The target is an Smr domain-containing protein from Eubacteriales.

Target sequence: MKVDLHRMRVWEAAMYLNEAVNNAPENIKEIIVIHGYHNGTSLLDMVRKDFINKRVGKKLLGINQGITSLILN

Starting nanobody, numbered sequentially along its chain: QVQLQESGGGLVQPGGSLRLSCAASGSLFRSSLMGWYRQDPGKGRELVALIRLDGRARYAGSVKGRFTISRDNAKNTVYLEMSSLKPEDTAVYYCNAFRLGSGGVPERFWGQGTQVTVSS

Here is the predicted structure of the unmutated complex.
């Protein structure tokens, strides 16, 4: 399941991502978050540093700085 | 203070169409992630559709291709156009505004709900 946050303000992106995680079907174990990097790091920082949700067991911070994977419990 | 007000529910036959509206206060509309939820008796509320400030939408799999969420920013209104309605779409439909409140605490605002019944 992919969630694209590009061109969103940080507050909207945080709420949108939170809703996507909360409402993901039980069989979805990974959300691929596309947030970018080159136009600033505020979305990256929100997703990797600030975003907390009880369904997220861990975050995969791969080499691609524009993408973060959320592994769901 | 008027927060959210849904309208447009009713009784329709299978295969029919309805258009729901949700009018919001201007300040709430501009500061919130807007969406539609629905609830069957005895169950929790489930997401139907979300709409971003730029108009891009996200749908639950069960309604994708049949429902369309849209927004009119001049009227502070979100719509849900429902087509190819099925008996399993029968529910109370709620408008939701979800935002960061004071101190960064998430807040949800709900309308009163509007009943949609799909029955022959």
């Amino acid at each position: 399941m992919k969630v694209d946050l590009h061109r969103m303000r940080v507050w909207e992106a945080a709420m949108y991502l939170n809703e996507a995680v909360n409402n993901a079907p039980e069989n979805i174990k990974e959300i691929i978050v596309i947030h970018g990097y080159h136009n600033g790091t505020s979305l990256l920082d929100m997703v990797r540093k600030d975003f907390i949700n009880k369904r997220v067991g861990k975050k995969l911070l791969g080499i691609n700085q524009g993408i973060t994977s959320l592994i769901l419990n | 203070q008027v927060q959210l007000q849904e309208s447009g529910g009713g009784l329709v036959q299978p295969g029919g169409s309805l258009r729901l509206s949700c009018a919001a206060s201007g300040s709430l509309f501009r500061s919130s992630l807007m969406g539609w939820y629905r609830q069957d008796p005895g169950k929790g509320r489930e997401l139907v559709a979300l709409i971003r400030l730029d108009g891009r939408a996200r749908y639950a799999g069960s309604v994708k291709g049949r429902f369309t969420i849209s927004r009119d920013n001049a009227k502070n209104t979100v719509y849900l156009e429902m087509s190819s309605l099925k008996p399993e779409d029968t529910a109370v439909y709620y408008c939701n505004a979800f935002r960061l409140g004071s101190g960064g605490v998430p807040e949800r605002f709900w309308g009163q709900g509007t009943q949609v019944t799909v029955s022959s």

All structures and outcomes here are computed predictions, and none is a laboratory measurement.

## Variant 1: position 50

The binder's L50, in CDR2, rests against target Y16 and E19. Is binding diminished by L to F at position 50?

Prediction: Yes, it is diminished, so the starting design remains the template, meaning the best design so far. The variant cannot be placed confidently on the target, perhaps because a rigid ring fits poorly in leucine's space.

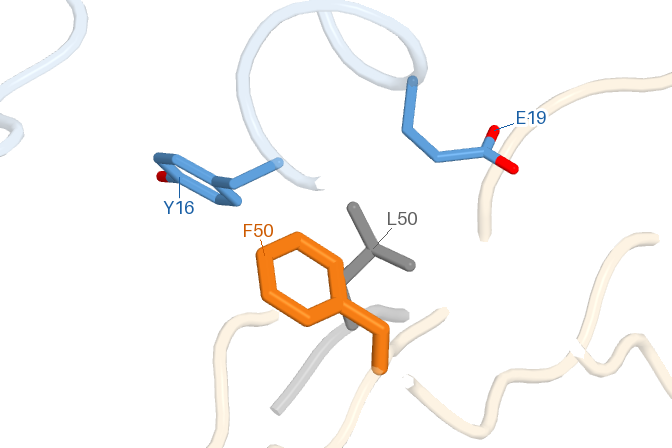
L to F at position 50 beside target Y16 and E19, with the old side chain gray, the new one orange and target residues blue. Each close-up shows one of several predicted models, with close polar atoms joined by dashes; the text counts only contacts that most of the models share.

## Variant 2: position 58

The binder's R58, in CDR2, hydrogen-bonds to the backbone of target K2 and lies against target Y16. Should R to V at position 58 be avoided?

Prediction: Yes, binding drops, and no reliable pose emerges. Valine is short and has no side-chain hydrogen-bond donor, so it probably cannot take over arginine's role.

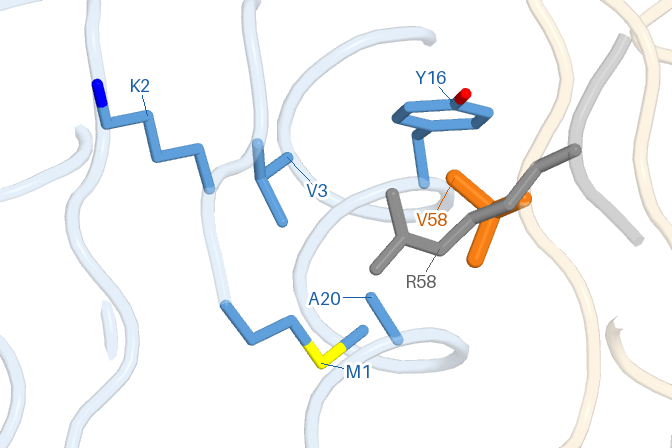
R to V at position 58, with target K2, V3 and Y16.

## Variant 3: positions 33 and 53

The binder's L33, in CDR1, touches target M15, Y16 and E19. Its L53, in CDR2, touches target W11 and E12, with a backbone hydrogen bond to the latter. Would one anticipate weaker binding from L to M at position 33 with L to I at position 53?

Prediction: Yes, weaker binding is anticipated. Both substitutions are conservative, and without a dependable pose, contacts cannot explain the loss.

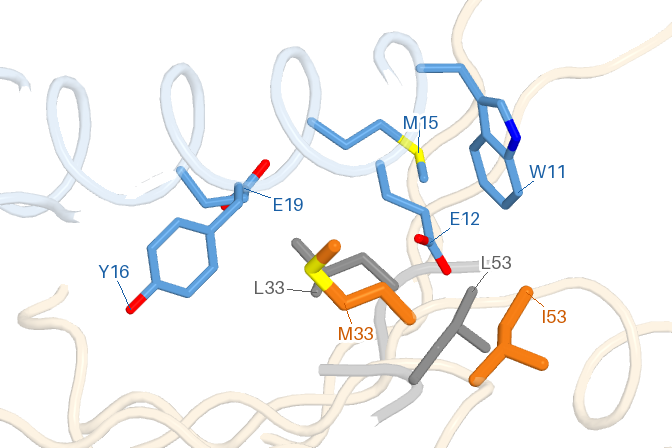
L to M at position 33 and L to I at position 53, with target W11, E12, M15, Y16 and E19.

## Variant 4: position 108

The binder's R108, in CDR3, forms a salt bridge with target E19. True or false: R to Q at position 108 makes a weaker binder?

Prediction: True, it becomes weaker, and its placement is uncertain. Glutamine is polar but neutral, which suggests that the positive charge facing target E19 matters.

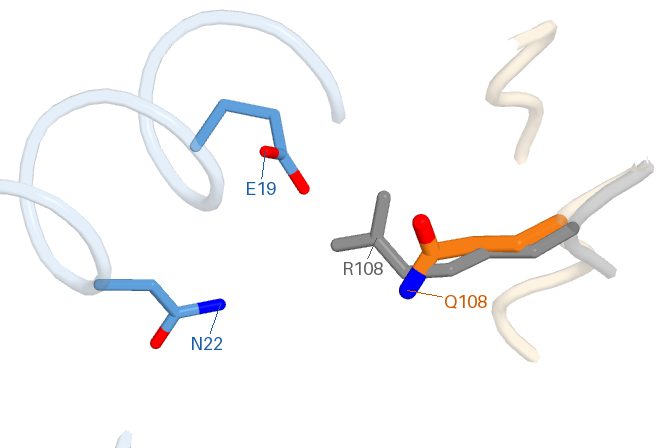
R to Q at position 108, overlaid on the template's pose near target E19 and N22.

## Variant 5: position 53

Suppose L to V at position 53 is introduced, where the binder meets target W11 and E12. What happens to binding?

Prediction: It probably weakens. No convincing pose is found, but the shorter valine may lose some of leucine's nonpolar contact with the tryptophan.

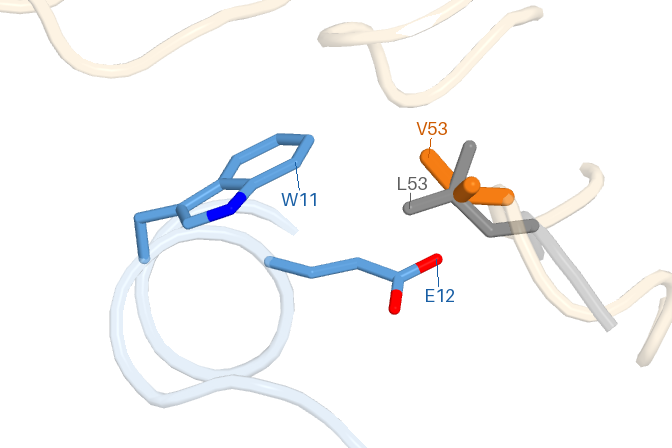
L to V at position 53, overlaid on the template's pose near target W11 and E12.

## Variant 6: position 98

The binder's F98, in CDR3, sits against target M15 and E19. Is binding diminished by F to R at position 98?

Prediction: Yes, it is diminished, and the complex is poorly defined. Arginine could in principle pair with the glutamate, but a nonpolar ring beside the methionine seems to be worth more.

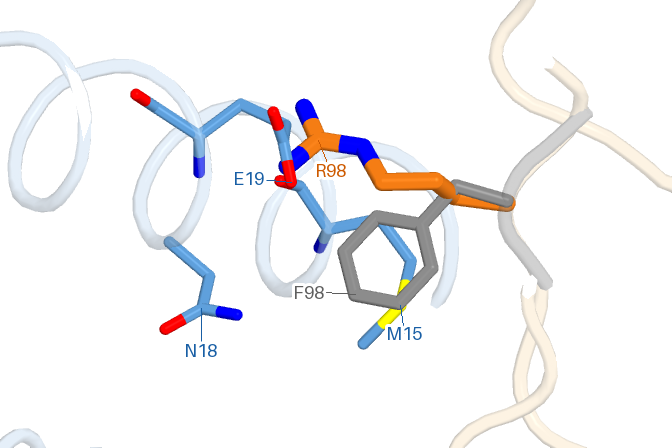
F to R at position 98, overlaid on the template's pose near target M15, N18 and E19.

## Variant 7: positions 52 and 56

In CDR2, the binder's R52 hydrogen-bonds to the target backbone at D4 and H6 and touches target M8 and Y16. Its R56 also bonds to that H6 backbone. Should R to T at position 52 with R to I at position 56 be avoided?

Prediction: No, the pair greatly boosts binding, and this variant becomes the template.

The binder shifts, setting T52 against target M8 and E12, and I56 against target R7. Binder L33 trades target Y16 for W11 and E12, while binder R58 now holds the target backbone at D4 and H6 and forms a salt bridge with D4. Shedding two long, positive side chains near target R7 and R9 may ease crowding and repulsion, though neither substitution can be credited alone.

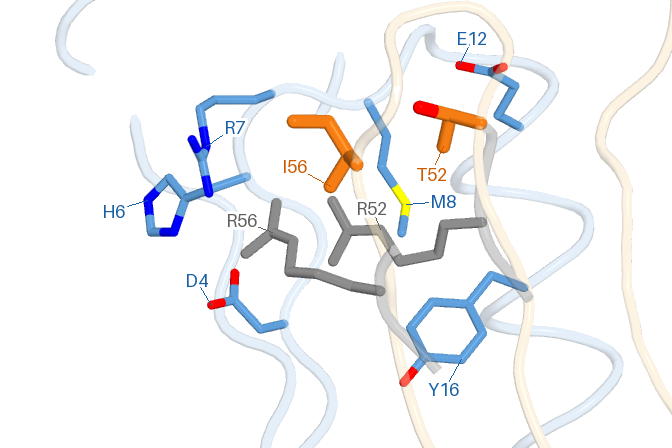
R to T at position 52 and R to I at position 56, with target D4, H6, R7, M8, E12 and Y16.

## Variant 8: positions 31 and 50

The binder's S31, in CDR1, only grazes target W11, while its L50 leans on target Y16. Would one anticipate weaker binding from S to L at position 31 with L to W at position 50?

Prediction: Yes, much weaker binding is anticipated, with no trustworthy pose. Crowding by tryptophan would agree with the phenylalanine result, but L31 may also contribute.

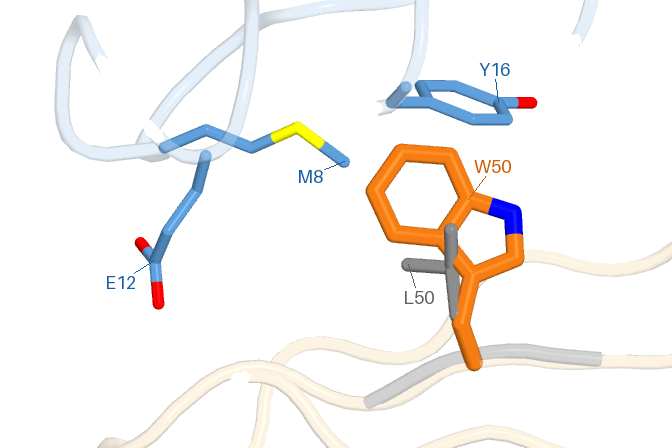
L to W at position 50, overlaid on the template's pose near target M8, E12 and Y16.

## Variant 9: position 58

Besides its bonds to target D4 and H6, the binder's R58 touches target M8 and Y16 and lies near the like charge of target R7. True or false: R to T at position 58 makes a weaker binder?

Prediction: True, it becomes far weaker. T58 touches and hydrogen-bonds to target Y16, but the salt bridge and the bonds to the backbone are gone. These apparently outweigh any relief from repulsion.

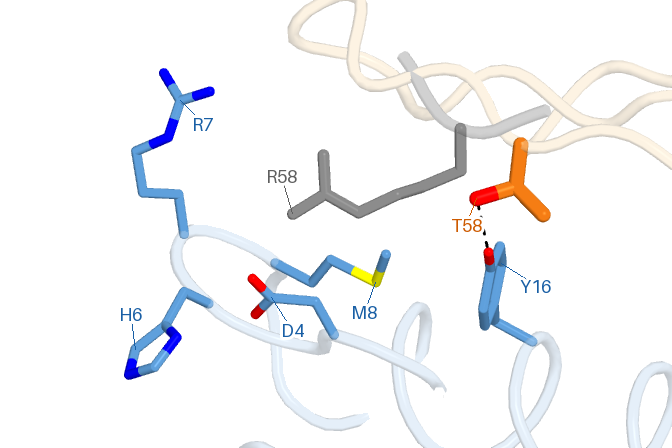
R to T at position 58, with target D4, H6, R7, M8 and Y16.

## Variant 10: positions 33 and 53

The binder's L33 now touches target W11 and E12, and its L53 touches target R9 and W11. Suppose L to M at position 33 and L to I at position 53 are introduced into this template. What happens to binding?

Prediction: It likely improves, and both substitutions are carried forward.

M33 lies against target E12 and M15. I53 keeps leucine's contacts, including the backbone hydrogen bond to target E12, and binder I56 gains target M8. The same pair is unfavorable in the starting design, so its value probably depends on the shifted pose.

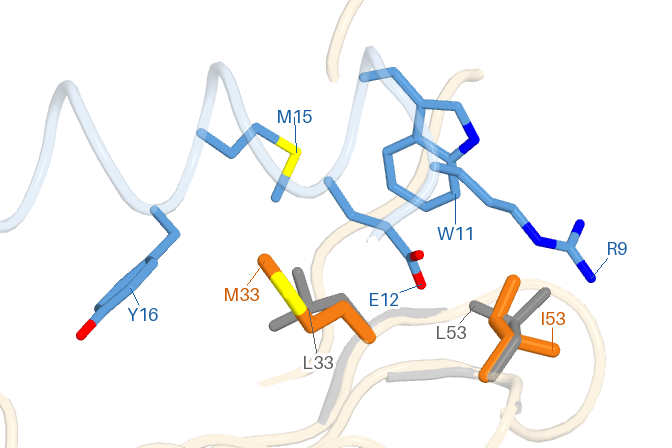
L to M at position 33 and L to I at position 53, with target R9, W11, E12 and M15.

## Variant 11: position 99

The binder's R99, in CDR3, only brushes target W11. Is binding diminished by R to Y at position 99?

Prediction: No, it is enhanced, and Y99 joins the template.

The tyrosine makes no lasting contact with the target. Binder F98 gains target E19 and binder P106 gains target W11, while binder M33, I53 and I56 lose target M15, W11 and M8, respectively. An indirect effect on CDR3's shape is possible, but the contacts give no clear explanation.

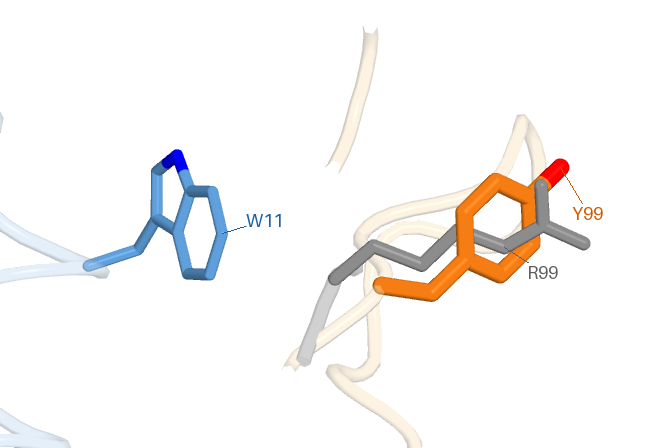
R to Y at position 99, with target W11.

## Variant 12: positions 98 and 100

In CDR3, the binder's F98 meets target M15 and E19, and its L100 meets target W11. Should F to Y at position 98 with L to A at position 100 be avoided?

Prediction: Yes, binding drops. Y98 touches target W11 and M15 but leaves E19, and A100 still reaches W11. Binder P106 loses target W11 and M15, so CDR3 may sit less snugly on the target helix.

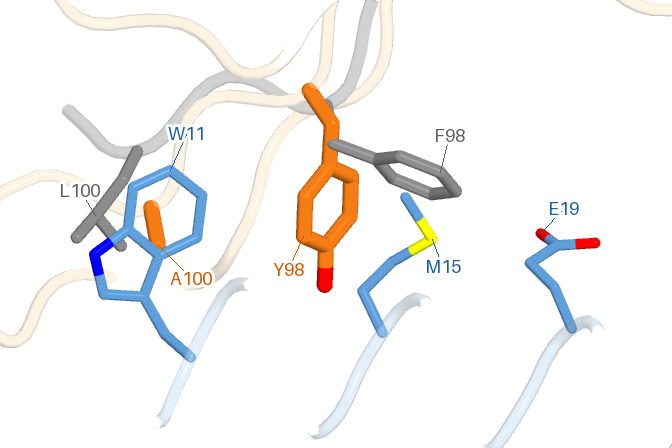
F to Y at position 98 and L to A at position 100, with target W11, M15 and E19.

## Variant 13: position 100

Would one anticipate weaker binding from L to A at position 100 alone, where the binder touches target W11?

Prediction: Yes, weaker binding is anticipated. The contact persists, but a methyl group presumably covers less of the broad indole ring than leucine does. This substitution is therefore costly even without Y98.

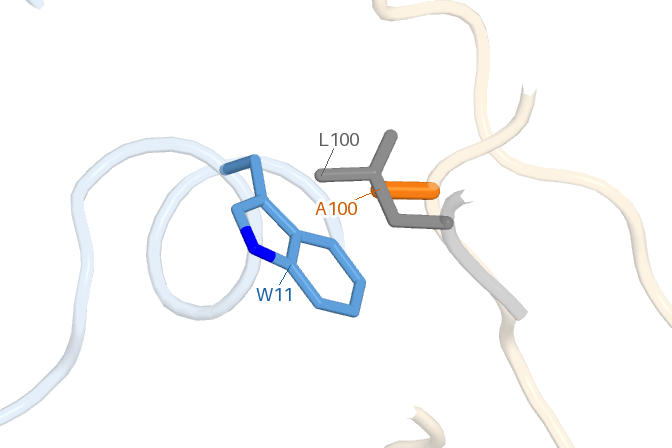
L to A at position 100, with target W11.

## Variant 14: positions 50 and 100

The binder's L50 and L100 rest on target Y16 and W11, respectively. True or false: L to F at position 50 with L to T at position 100 makes a weaker binder?

Prediction: True, it becomes much weaker. Both residues keep their partners, although target W11 loses binder P106 and gains binder M33 and I53. Extra bulk at 50 and a smaller side chain at 100 may both hurt, as the single substitutions suggest.

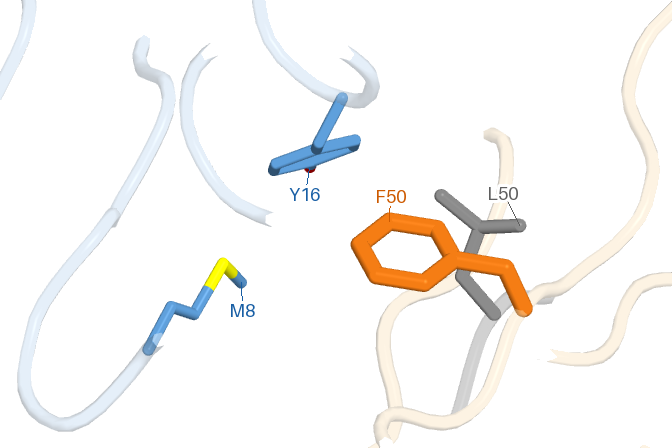
L to F at position 50, with target M8 and Y16.

## Variant 15: positions 50 and 54

The binder's L50 touches target Y16, and its D54, also in CDR2, forms a salt bridge with target R9. Suppose L to Y at position 50 and D to Y at position 54 are introduced. What happens to binding?

Prediction: It probably weakens sharply, and the binder finds no clear position. Another aromatic ring at 50 and the missing negative charge at 54 are both plausible causes.

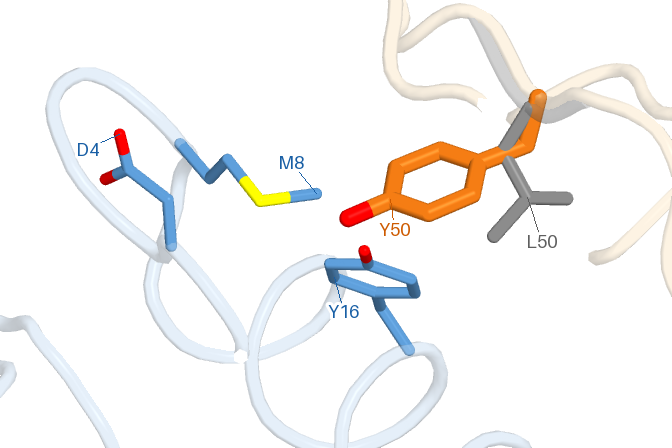
L to Y at position 50, overlaid on the template's pose near target D4, M8 and Y16.

## Variant 16: positions 53 and 56

The binder's I53 lies along target R9, and its I56 along target R7. Is binding diminished by I to S at position 53 with I to R at position 56?

Prediction: Yes, it is greatly diminished. S53 hydrogen-bonds to target R9 and E12, and R56 to the target backbone at D4 and H6. However, the pose moves, and binder Y37, L47 and T52 lose their packing against target E19, Y16 and E12, respectively. The added hydrogen bonds seem a poor trade for that fit.

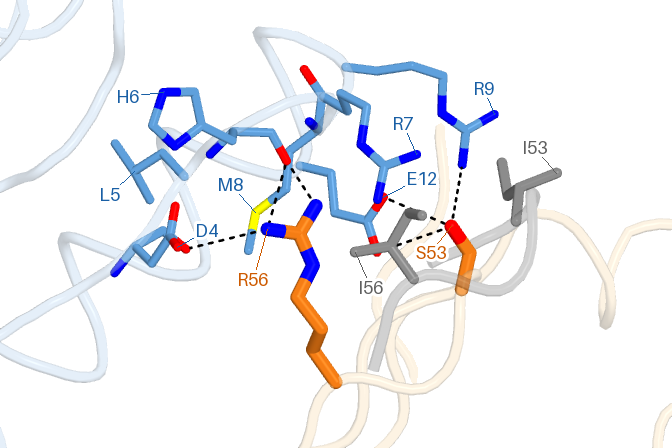
I to S at position 53 and I to R at position 56, with target D4, H6, R7, R9 and E12.

## Variant 17: positions 58 and 98

The binder's R58 engages target D4, H6 and Y16, while its F98 touches target M15 and E19. Should R to H at position 58 with F to Y at position 98 be avoided?

Prediction: Yes, binding drops steeply. H58 touches target M8 and Y16 without arginine's salt bridge or hydrogen bonds, and Y98 keeps only target M15. The threonine result makes the loss of R58 a likely cause, though Y98 may add to it.

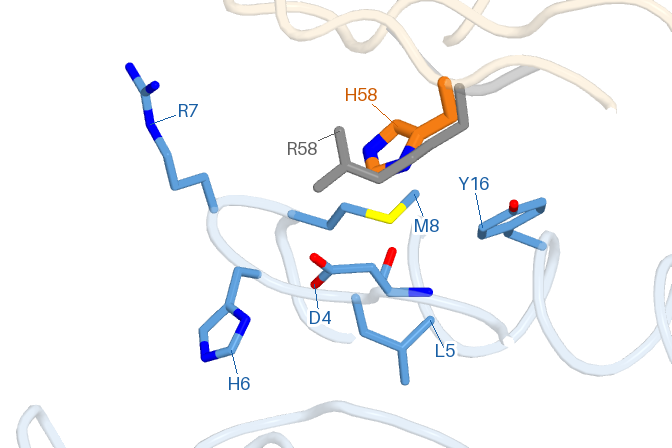
R to H at position 58, with target D4, H6, M8 and Y16.

## Variant 18: positions 54 and 56

The binder's D54 pairs with target R9, and its I56 touches target R7. Would one anticipate weaker binding from D to E at position 54 with I to F at position 56?

Prediction: Yes, weaker binding is anticipated. Both residues keep their partners, but binder R58 loses its salt bridge with target D4, and binder P106 leaves target W11. The larger side chains may disturb the fit elsewhere.

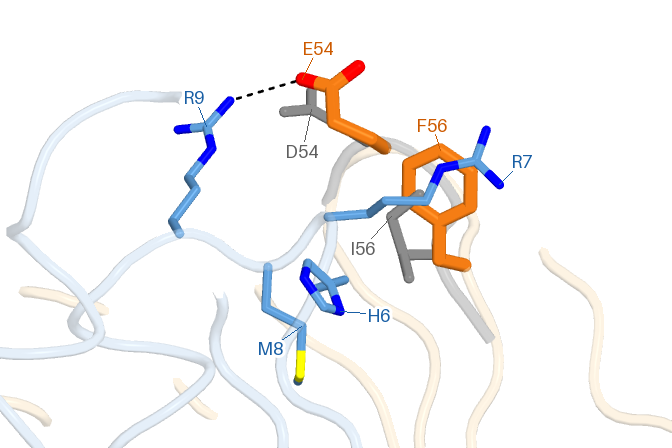
D to E at position 54 and I to F at position 56, with target R7 and R9.

## Which design comes out best?

Variant 11 does, carrying M33, T52, I53, I56 and Y99. It is predicted to bind far better than the starting design, with moderate confidence in its modelled interface.

Final sequence: QVQLQESGGGLVQPGGSLRLSCAASGSLFRSSMMGWYRQDPGKGRELVALITIDGIARYAGSVKGRFTISRDNAKNTVYLEMSSLKPEDTAVYYCNAFYLGSGGVPERFWGQGTQVTVSS

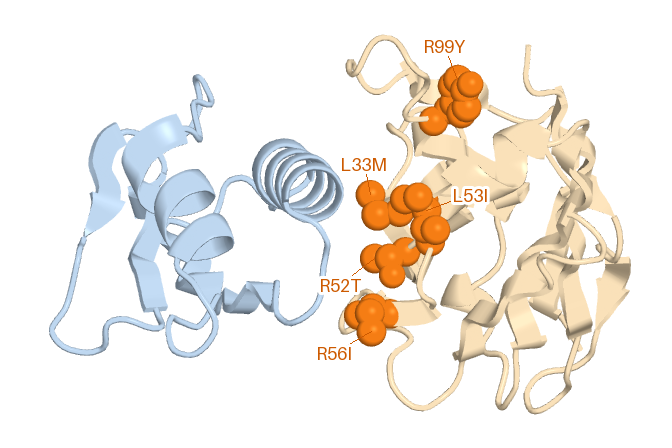
The whole final complex, with the target pale blue, the binder pale orange and side chains that differ from the start as orange spheres.

## What does this target want from a binder?

Along the target's stretch from D4 to R9, the predictions favor well-placed charges among compact, uncharged side chains. Binder R58 pairs with target D4 and holds the nearby backbone, while binder D54 pairs with target R9. Binder T52 and I56, favored together over two arginines, lie against target M8 and R7. With those in place, binder M33 and I53 also help as a pair.

On the target helix, the predictions favor nonpolar cover: binder L47 and L50 on target Y16, binder F98 on target M15, and binder L100 and P106 on target W11. Target E19 takes a salt bridge from binder R108 and a hydrogen bond from binder Y37. Tyrosine at binder position 99 appears to help indirectly.

In the binder, the predictions argue against aromatic rings at 50, smaller side chains at 100, arginine at 98, and giving up R58 or R108. They also favor retesting a rejected substitution once the pose has shifted.